# Side-chain replacements in a minibinder for an Rgg/GadR/MutR family regulator

The binder covers a mostly helical surface in the C-terminal part of an Rgg/GadR/MutR family transcriptional regulator from Limosilactobacillus fermentum. Leucine, valine and tyrosine side chains form a nonpolar patch there, bordered by polar and charged residues and an adjoining loop.

Target sequence: MEYGPTISDIRRGKKVRLEELINGVMNQSSYSHFVDGKTETSVNNFALLLDNLNVTYDEFMMIARGFRPDPCEELFTGIFSALRAGDLPALVILRDQTRVLALTATTKVKWINHLACVTQVAYDHLASRTPTPAAKQTLTDYLLECELWTHYETFLFTNLLFLFSAETVRGMQTRLIRNLRRYDTLHPYGNEPFRATIKMILFYLEKQEVTAALETIVELQKFPLRDEMIFERMIQQFVSAMAYTIAGVDQLERIDQTLESLRLTGSIRLAAQLLDHLEEITGANQFTSPHLTALLDHWRQALTE

Starting minibinder, 72 residues: MTEEDLDKMNMEELKEAHEEFKKWFRENGFEEDARKMVAFADEAIDNGDADLLKEVLYVLHVLKFQKQRQMQ

Here is the predicted structure of the unmutated complex.
Amino acid sequence: MEYGPTISDIRRGKKVRLEELINGVMNQSSYSHFVDGKTETSVNNFALLLDNLNVTYDEFMMIARGFRPDPCEELFTGIFSALRAGDLPALVILRDQTRVLALTATTKVKWINHLACVTQVAYDHLASRTPTPAAKQTLTDYLLECELWTHYETFLFTNLLFLFSAETVRGMQTRLIRNLRRYDTLHPYGNEPFRATIKMILFYLEKQEVTAALETIVELQKFPLRDEMIFERMIQQFVSAMAYTIAGVDQLERIDQTLESLRLTGSIRLAAQLLDHLEEITGANQFTSPHLTALLDHWRQALTE
Amino acid sequence: MTEEDLDKMNMEELKEAHEEFKKWFRENGFEEDARKMVAFADEAIDNGDADLLKEVLYVLHVLKFQKQRQMQ
Repeated sequence: MEYGPTISDIRRGKKVRLEELINGVMNQSSYSHFVDGKTETSVNNFALLLDNLNVTYDEFMMIARGFRPDPCEELFTGIFSALRAGDLPALVILRDQTRVLALTATTKVKWINHLACVTQVAYDHLASRTPTPAAKQTLTDYLLECELWTHYETFLFTNLLFLFSAETVRGMQTRLIRNLRRYDTLHPYGNEPFRATIKMILFYLEKQEVTAALETIVELQKFPLRDEMIFERMIQQFVSAMAYTIAGVDQLERIDQTLESLRLTGSIRLAAQLLDHLEEITGANQFTSPHLTALLDHWRQALTE
Repeated sequence: MTEEDLDKMNMEELKEAHEEFKKWFRENGFEEDARKMVAFADEAIDNGDADLLKEVLYVLHVLKFQKQRQMQ
């Protein structure tokens, strides 16, 4: 990837005059060599060129890639999407793909190895197999030994909760929530911090850690939701009602309301996924009631028609 | 105590309920078990956030219910 030609394309496209771009940065000869790909420039000069173009580093990289996603990031996203969807055939393809990539990589070797490890443990998890020890160890050693957590570590951990004990997740929670709140208002991450907190609540419920789940529900309420964040409001209501119901305070009416809202707006697959969560989590907590049984029977029928 | 009961309370009533929960957990030897929720309640009071305080008090109610069952 050559950064010089991309700078030139952006300048021309935004109709920025050459002298405006290079003033205080470099002379015209140096600029010409840089954009022709004949020379490199300092990181400080590059940053000043971006400032004079009013383009962020992230947007520059997107333009330089022709608006194609970063290949590794795309693979991580694909792996976790396949896991959420229960798409075992997709994980088999991704496992084979990332294994080959890991054997042939000459750059980003550590991170591509992480891709292969993640695909392997995701496959194991979906196939109801014990996580492959070497893959699990690589990921857990990395996450537990890191002193600085950027978005990558936070993203990795919250999507790999199934690899950890509830005790470990609880020990990490204060640090994790603090990191998530840093990204809460940043455009590139959208509602990701809110959804990560939901994943922690679901994880605690699956592990029969109802107290931890209830405490995390309070943390979730600290994330401000704009009025248009309808999905987030529905999921918050659903997950909270489930936790309180398991804790002995029947809130199944709120779950019924959420599922009806999703049905009425046409979100049938999401409603079915939430119903799966409800059945799995109440089963894991050995919770049953006539109200729950009636609700499950009703919605299983309603959502398959 | 129900969510409807909490929804009807003003901030002073919510603060009184908070003090009653703190007293109960302290007197029954469960102060550590309530520590996080008490901290969240104090934060909600400091910020004037009645909605957060209502959620915290509801969680404290449920935790008290669970502890009472364990004592039998």

The patch comprises target residues L214, V218 and Y244, and the binder meets this region mainly through helices 3 and 4. All structures and binding outcomes here are computed predictions, and none comes from an assay. Each variant is built from and compared with the reference, meaning the best design so far, initially the starting sequence.

## 1. L63->K

In binder helix 4, L63 rests against the target's T211. What happens when lysine takes its place?

Result: The variant is predicted to bind more weakly, and L63 stays. No reliable bound arrangement emerges, so the cause is uncertain, but a long, charged side chain may be hard to accommodate beside the nonpolar patch.

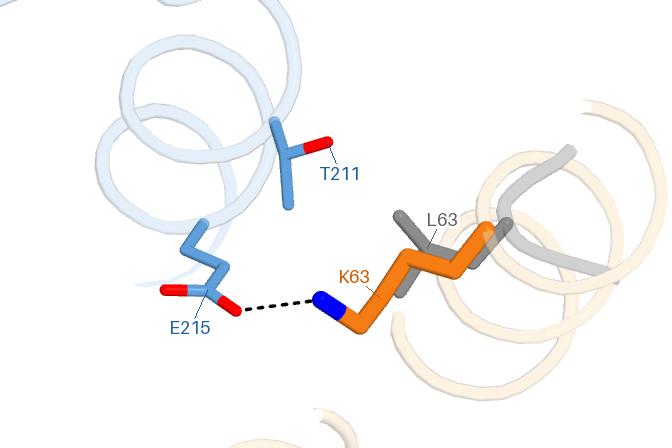
L63->K with the old side chain in gray, the new one in orange, and target residues T211 and E215 in blue. Only one of the repeated predictions is pictured each time, with dashes for its possible hydrogen bonds; the text counts only contacts that most of the models share.

## 2. K36->D

K36, in binder helix 3, lies against the target's E215 and forms a salt bridge with it. What does reversing the charge with aspartate do?

Result: Computed binding goes down, so the reference keeps K36. The variant cannot be placed on the target with confidence. A plausible explanation is that attraction to E215 gives way to repulsion between acidic groups.

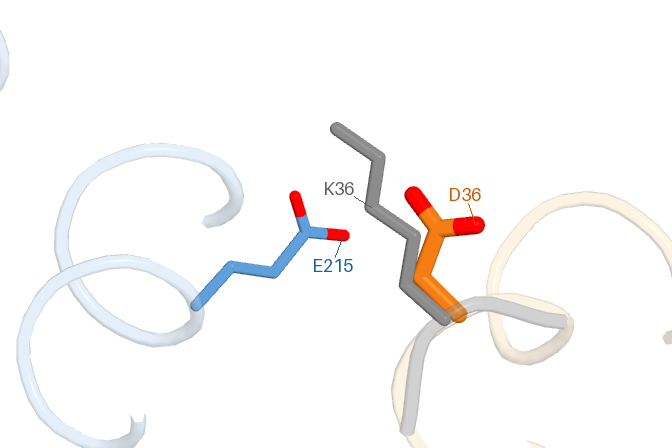
K36->D shown with target residue E215.

## 3. M37->R

The binder's M37, also in helix 3, touches target residues E215 and V218. How does arginine fare here?

Result: It is a far poorer predicted binder and is set aside. Its contacts cannot be assigned reliably. Although arginine could in principle pair with E215, its large, charged end may fit badly next to the nonpolar V218.

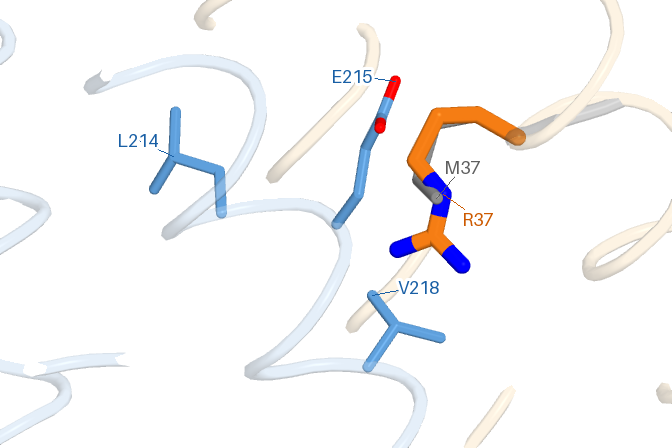
M37->R, with the variant laid onto the earlier design's pose, beside target residues L214, E215 and V218.

## 4. V59->Y

From binder helix 4, V59 meets the target's L214 and Y244. What follows from replacing it with tyrosine?

Result: Computed binding drops sharply, and valine is retained. The modelled complex is too uncertain to interpret. Valine probably occupies a tight space where a bulky phenol ring would hold the helices apart.

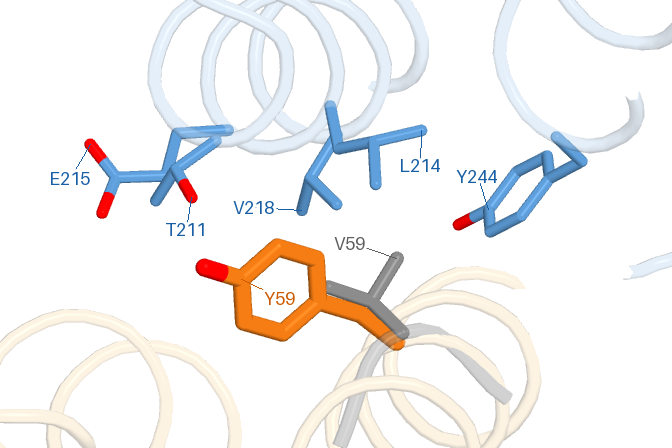
V59->Y among target residues T211, L214, E215, V218 and Y244.

## 5. M37->H

Binder residue M37 still sits against the target's E215 and V218. How does histidine compare with methionine?

Result: Predicted binding is about the same, and the reference keeps M37. H37 touches the same target residues. Elsewhere, binder residues V62, L63 and F65 gain contacts with the target's V249, L214 and G248, respectively, while binder E55 loses its hydrogen bond to target Y244. Histidine, shorter than arginine and usually neutral, seems able to cover methionine's footprint.

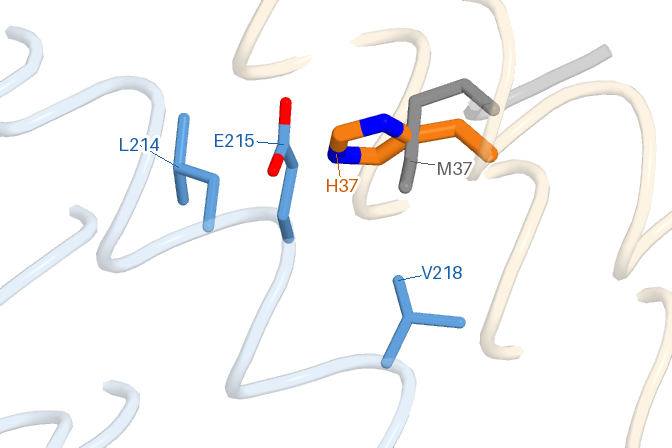
M37->H beside target residues L214, E215 and V218.

## 6. E43->F

E43 in binder helix 3 makes a salt bridge to the target's K222. What is the effect of phenylalanine at this position?

Result: The variant underperforms in silico, so E43 remains. There is no dependable model of its interface. Phenylalanine cannot form a salt bridge, however, and losing that charge pairing is the likely cost.

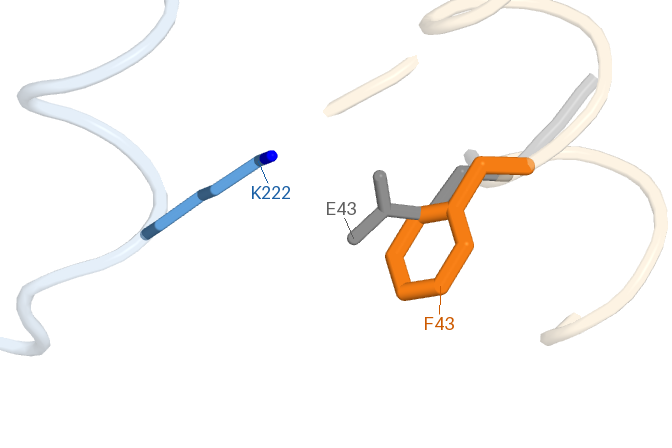
E43->F shown with target residue K222.

## 7. E55->D

The binder's E55, in helix 4, leans on target Q221 and hydrogen-bonds to target Y244. Aspartate has the same charge and is one carbon shorter. How does this replacement turn out?

Result: The variant is predicted to bind more tightly and becomes the reference. D55 still touches Q221 but lacks the hydrogen bond to Y244. Binder residues M37 and L63 now reach target L214, and binder V62 reaches target V249. The shorter side chain may let the binder settle against the nonpolar patch, although some of the same contacts appear with M37->H without a gain.

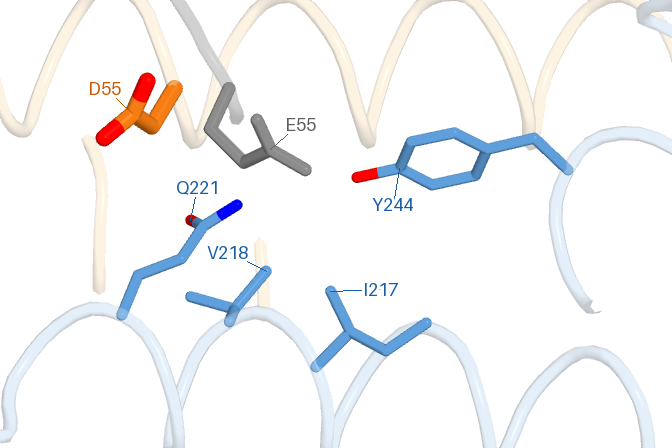
E55->D with target residues I217, V218, Q221 and Y244.

## 8. E3->L

In the reference, E3 of binder helix 1 forms a salt bridge with the target's R254. What happens with leucine instead?

Result: This is a poorer predicted binder, and E3 is kept. L3 only grazes R254. Binder M37 loses contact with target L214, binder Q66 loses contact with target A247, and binder R69 no longer hydrogen-bonds to the A247 backbone. The salt bridge may therefore help position the binder as a whole.

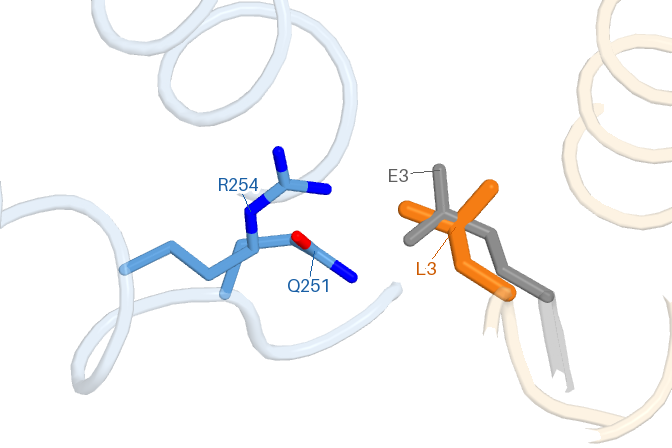
E3->L beside target residues Q251 and R254.

## 9. L63->S

Binder residue L63 now lies against the target's L214. What does a small, polar serine do here?

Result: Computed binding is essentially unchanged, and the reference retains leucine. S63 makes only glancing contact with L214, suggesting that leucine's contact contributes little. The earlier loss with lysine may thus reflect its charge or length, though that variant comes from a different reference.

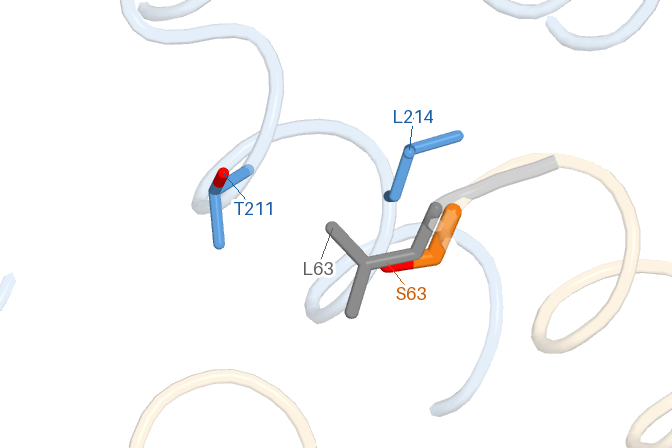
L63->S with target residues T211 and L214.

## 10. V62->F

V62 in binder helix 4 contacts the target's L214, Y244 and V249. How does the larger nonpolar side chain of phenylalanine perform?

Result: The variant is predicted to bind far more weakly, and V62 stays. No convincing placement on the target is found. As at position 59, an aromatic ring probably overfills a space that suits valine.

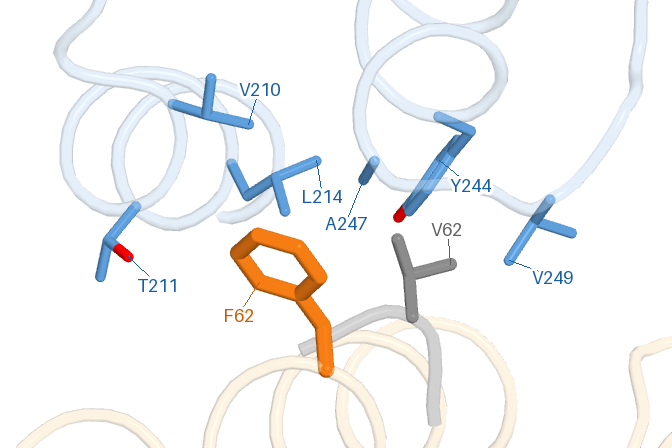
V62->F among target residues including L214, Y244, A247 and V249.

## 11. Y58->I

The binder's Y58, in helix 4, lies against target Y244 and hydrogen-bonds to target Q251. What comes of exchanging it for isoleucine?

Result: The variant underperforms in silico by a wide margin and is not carried forward. I58 still touches Y244, but the bond to Q251 is gone. Binder residues M37 and L63 also lose target L214, and binder Q66 loses target V210. Tyrosine's ring and hydroxyl may steady the wider interface, though this replacement cannot separate their roles.

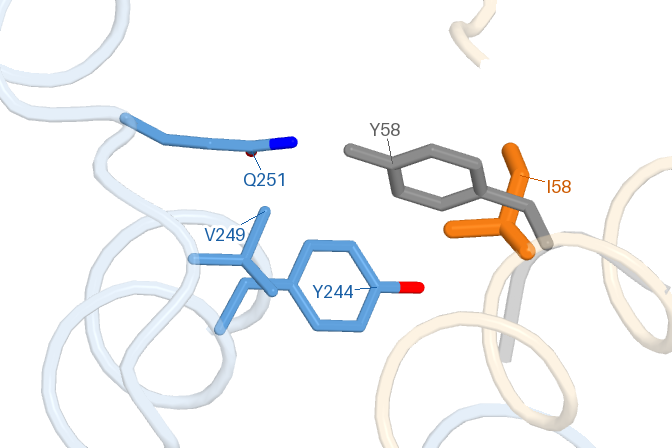
Y58->I beside target residues Y244, V249 and Q251.

## 12. F65->V

Farther along binder helix 4, F65 touches G248 and V249 in the target's loop. How does valine compare?

Result: Computed binding goes up, and V65 joins D55 in the reference. V65 touches the same loop residues, so the contacts alone do not explain the gain. A compact side chain may simply sit more easily against the loop.

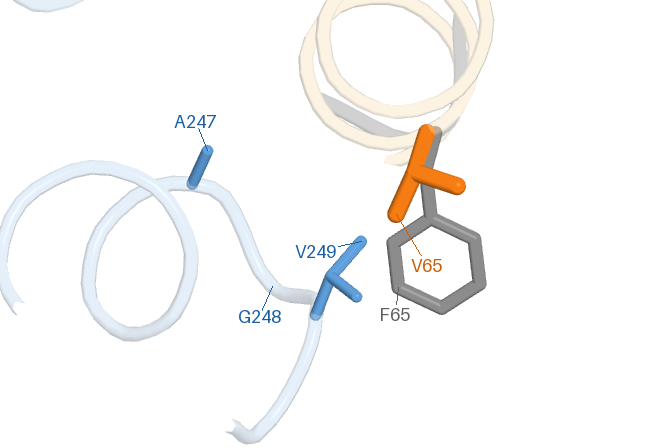
F65->V with target residues A247, G248 and V249.

## 13. F40->Y

In the reference, F40 of binder helix 3 rests on the target's V218 and K222. What does tyrosine's added hydroxyl do to the prediction?

Result: The variant and the reference perform about equally in silico, so the replacement is not adopted. Y40 keeps the old contacts and also touches and hydrogen-bonds to target E219. That bond may only repay the cost of taking these polar groups away from water.

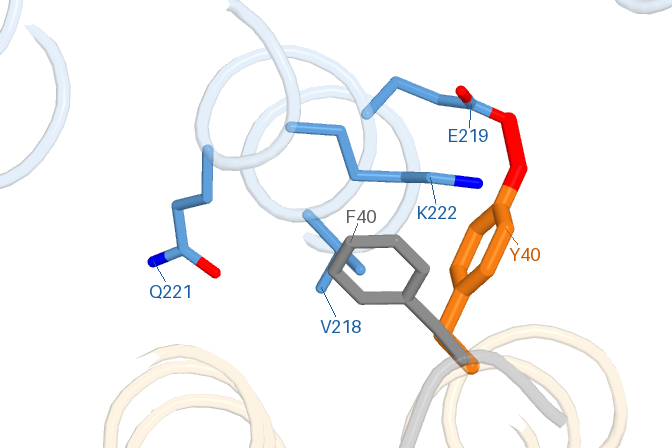
F40->Y beside target residues V218, E219, Q221 and K222.

## 14. F40->S

The ring of binder F40 still contacts target V218 and K222. What happens when serine replaces it?

Result: The variant is a better predicted binder and becomes the reference. S40 gives up the contact with V218 and hydrogen-bonds to K222. Since tyrosine also adds a hydrogen bond without a gain, the benefit may come from serine's small size or from giving K222 in particular a polar partner.

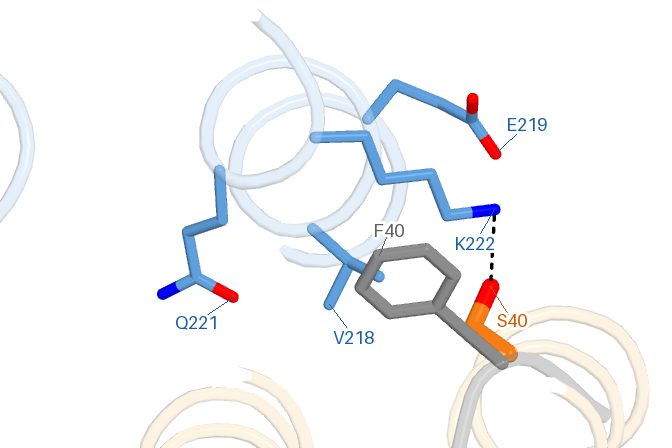
F40->S beside target residues V218, E219, Q221 and K222.

## The best design in the series

The top-ranked design combines E55->D, F65->V and F40->S. It is predicted to bind far more tightly than the starting design, and its interface is modelled with confidence.

Final sequence: MTEEDLDKMNMEELKEAHEEFKKWFRENGFEEDARKMVASADEAIDNGDADLLKDVLYVLHVLKVQKQRQMQ

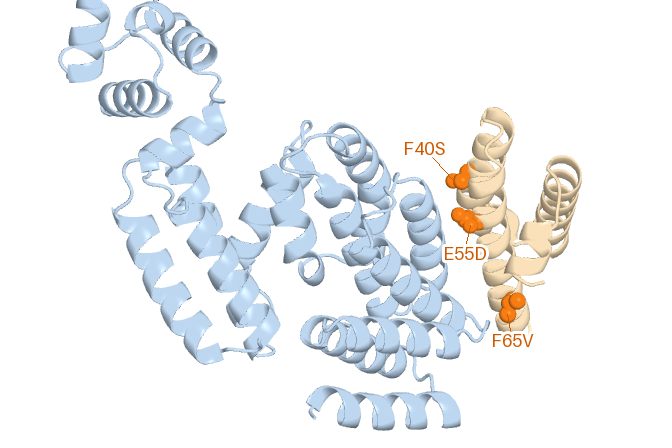
The whole final complex, with the target in pale blue, the binder in pale orange, and side chains that differ from the start as orange spheres.

## What this target wants from a binder

The predictions favor modestly sized nonpolar side chains over the target's L214, V218 and Y244, supplied by binder residues M37, V56, V59 and V62. Beside them, they favor tyrosine at binder position 58, which both touches target Y244 and hydrogen-bonds to target Q251. Histidine is tolerated at binder position 37, as is serine at 63.

Around this core, the predictions favor glutamates at binder positions 3 and 43, paired with the target's R254 and K222. Lysine is preferred to aspartate at binder position 36, although in the final model K36 has lost its salt bridge and lies near the like-charged target residue R170. Smaller side chains do better at binder positions 40, 55 and 65: serine facing target K222, aspartate against target Q221, and valine on the target's loop.

The replacements to avoid, judging by computed binding, are aromatic rings at binder positions 59 and 62, long positively charged side chains at 37 and 63, and those that remove the Y58 side chain or the salt bridges of E3 and E43.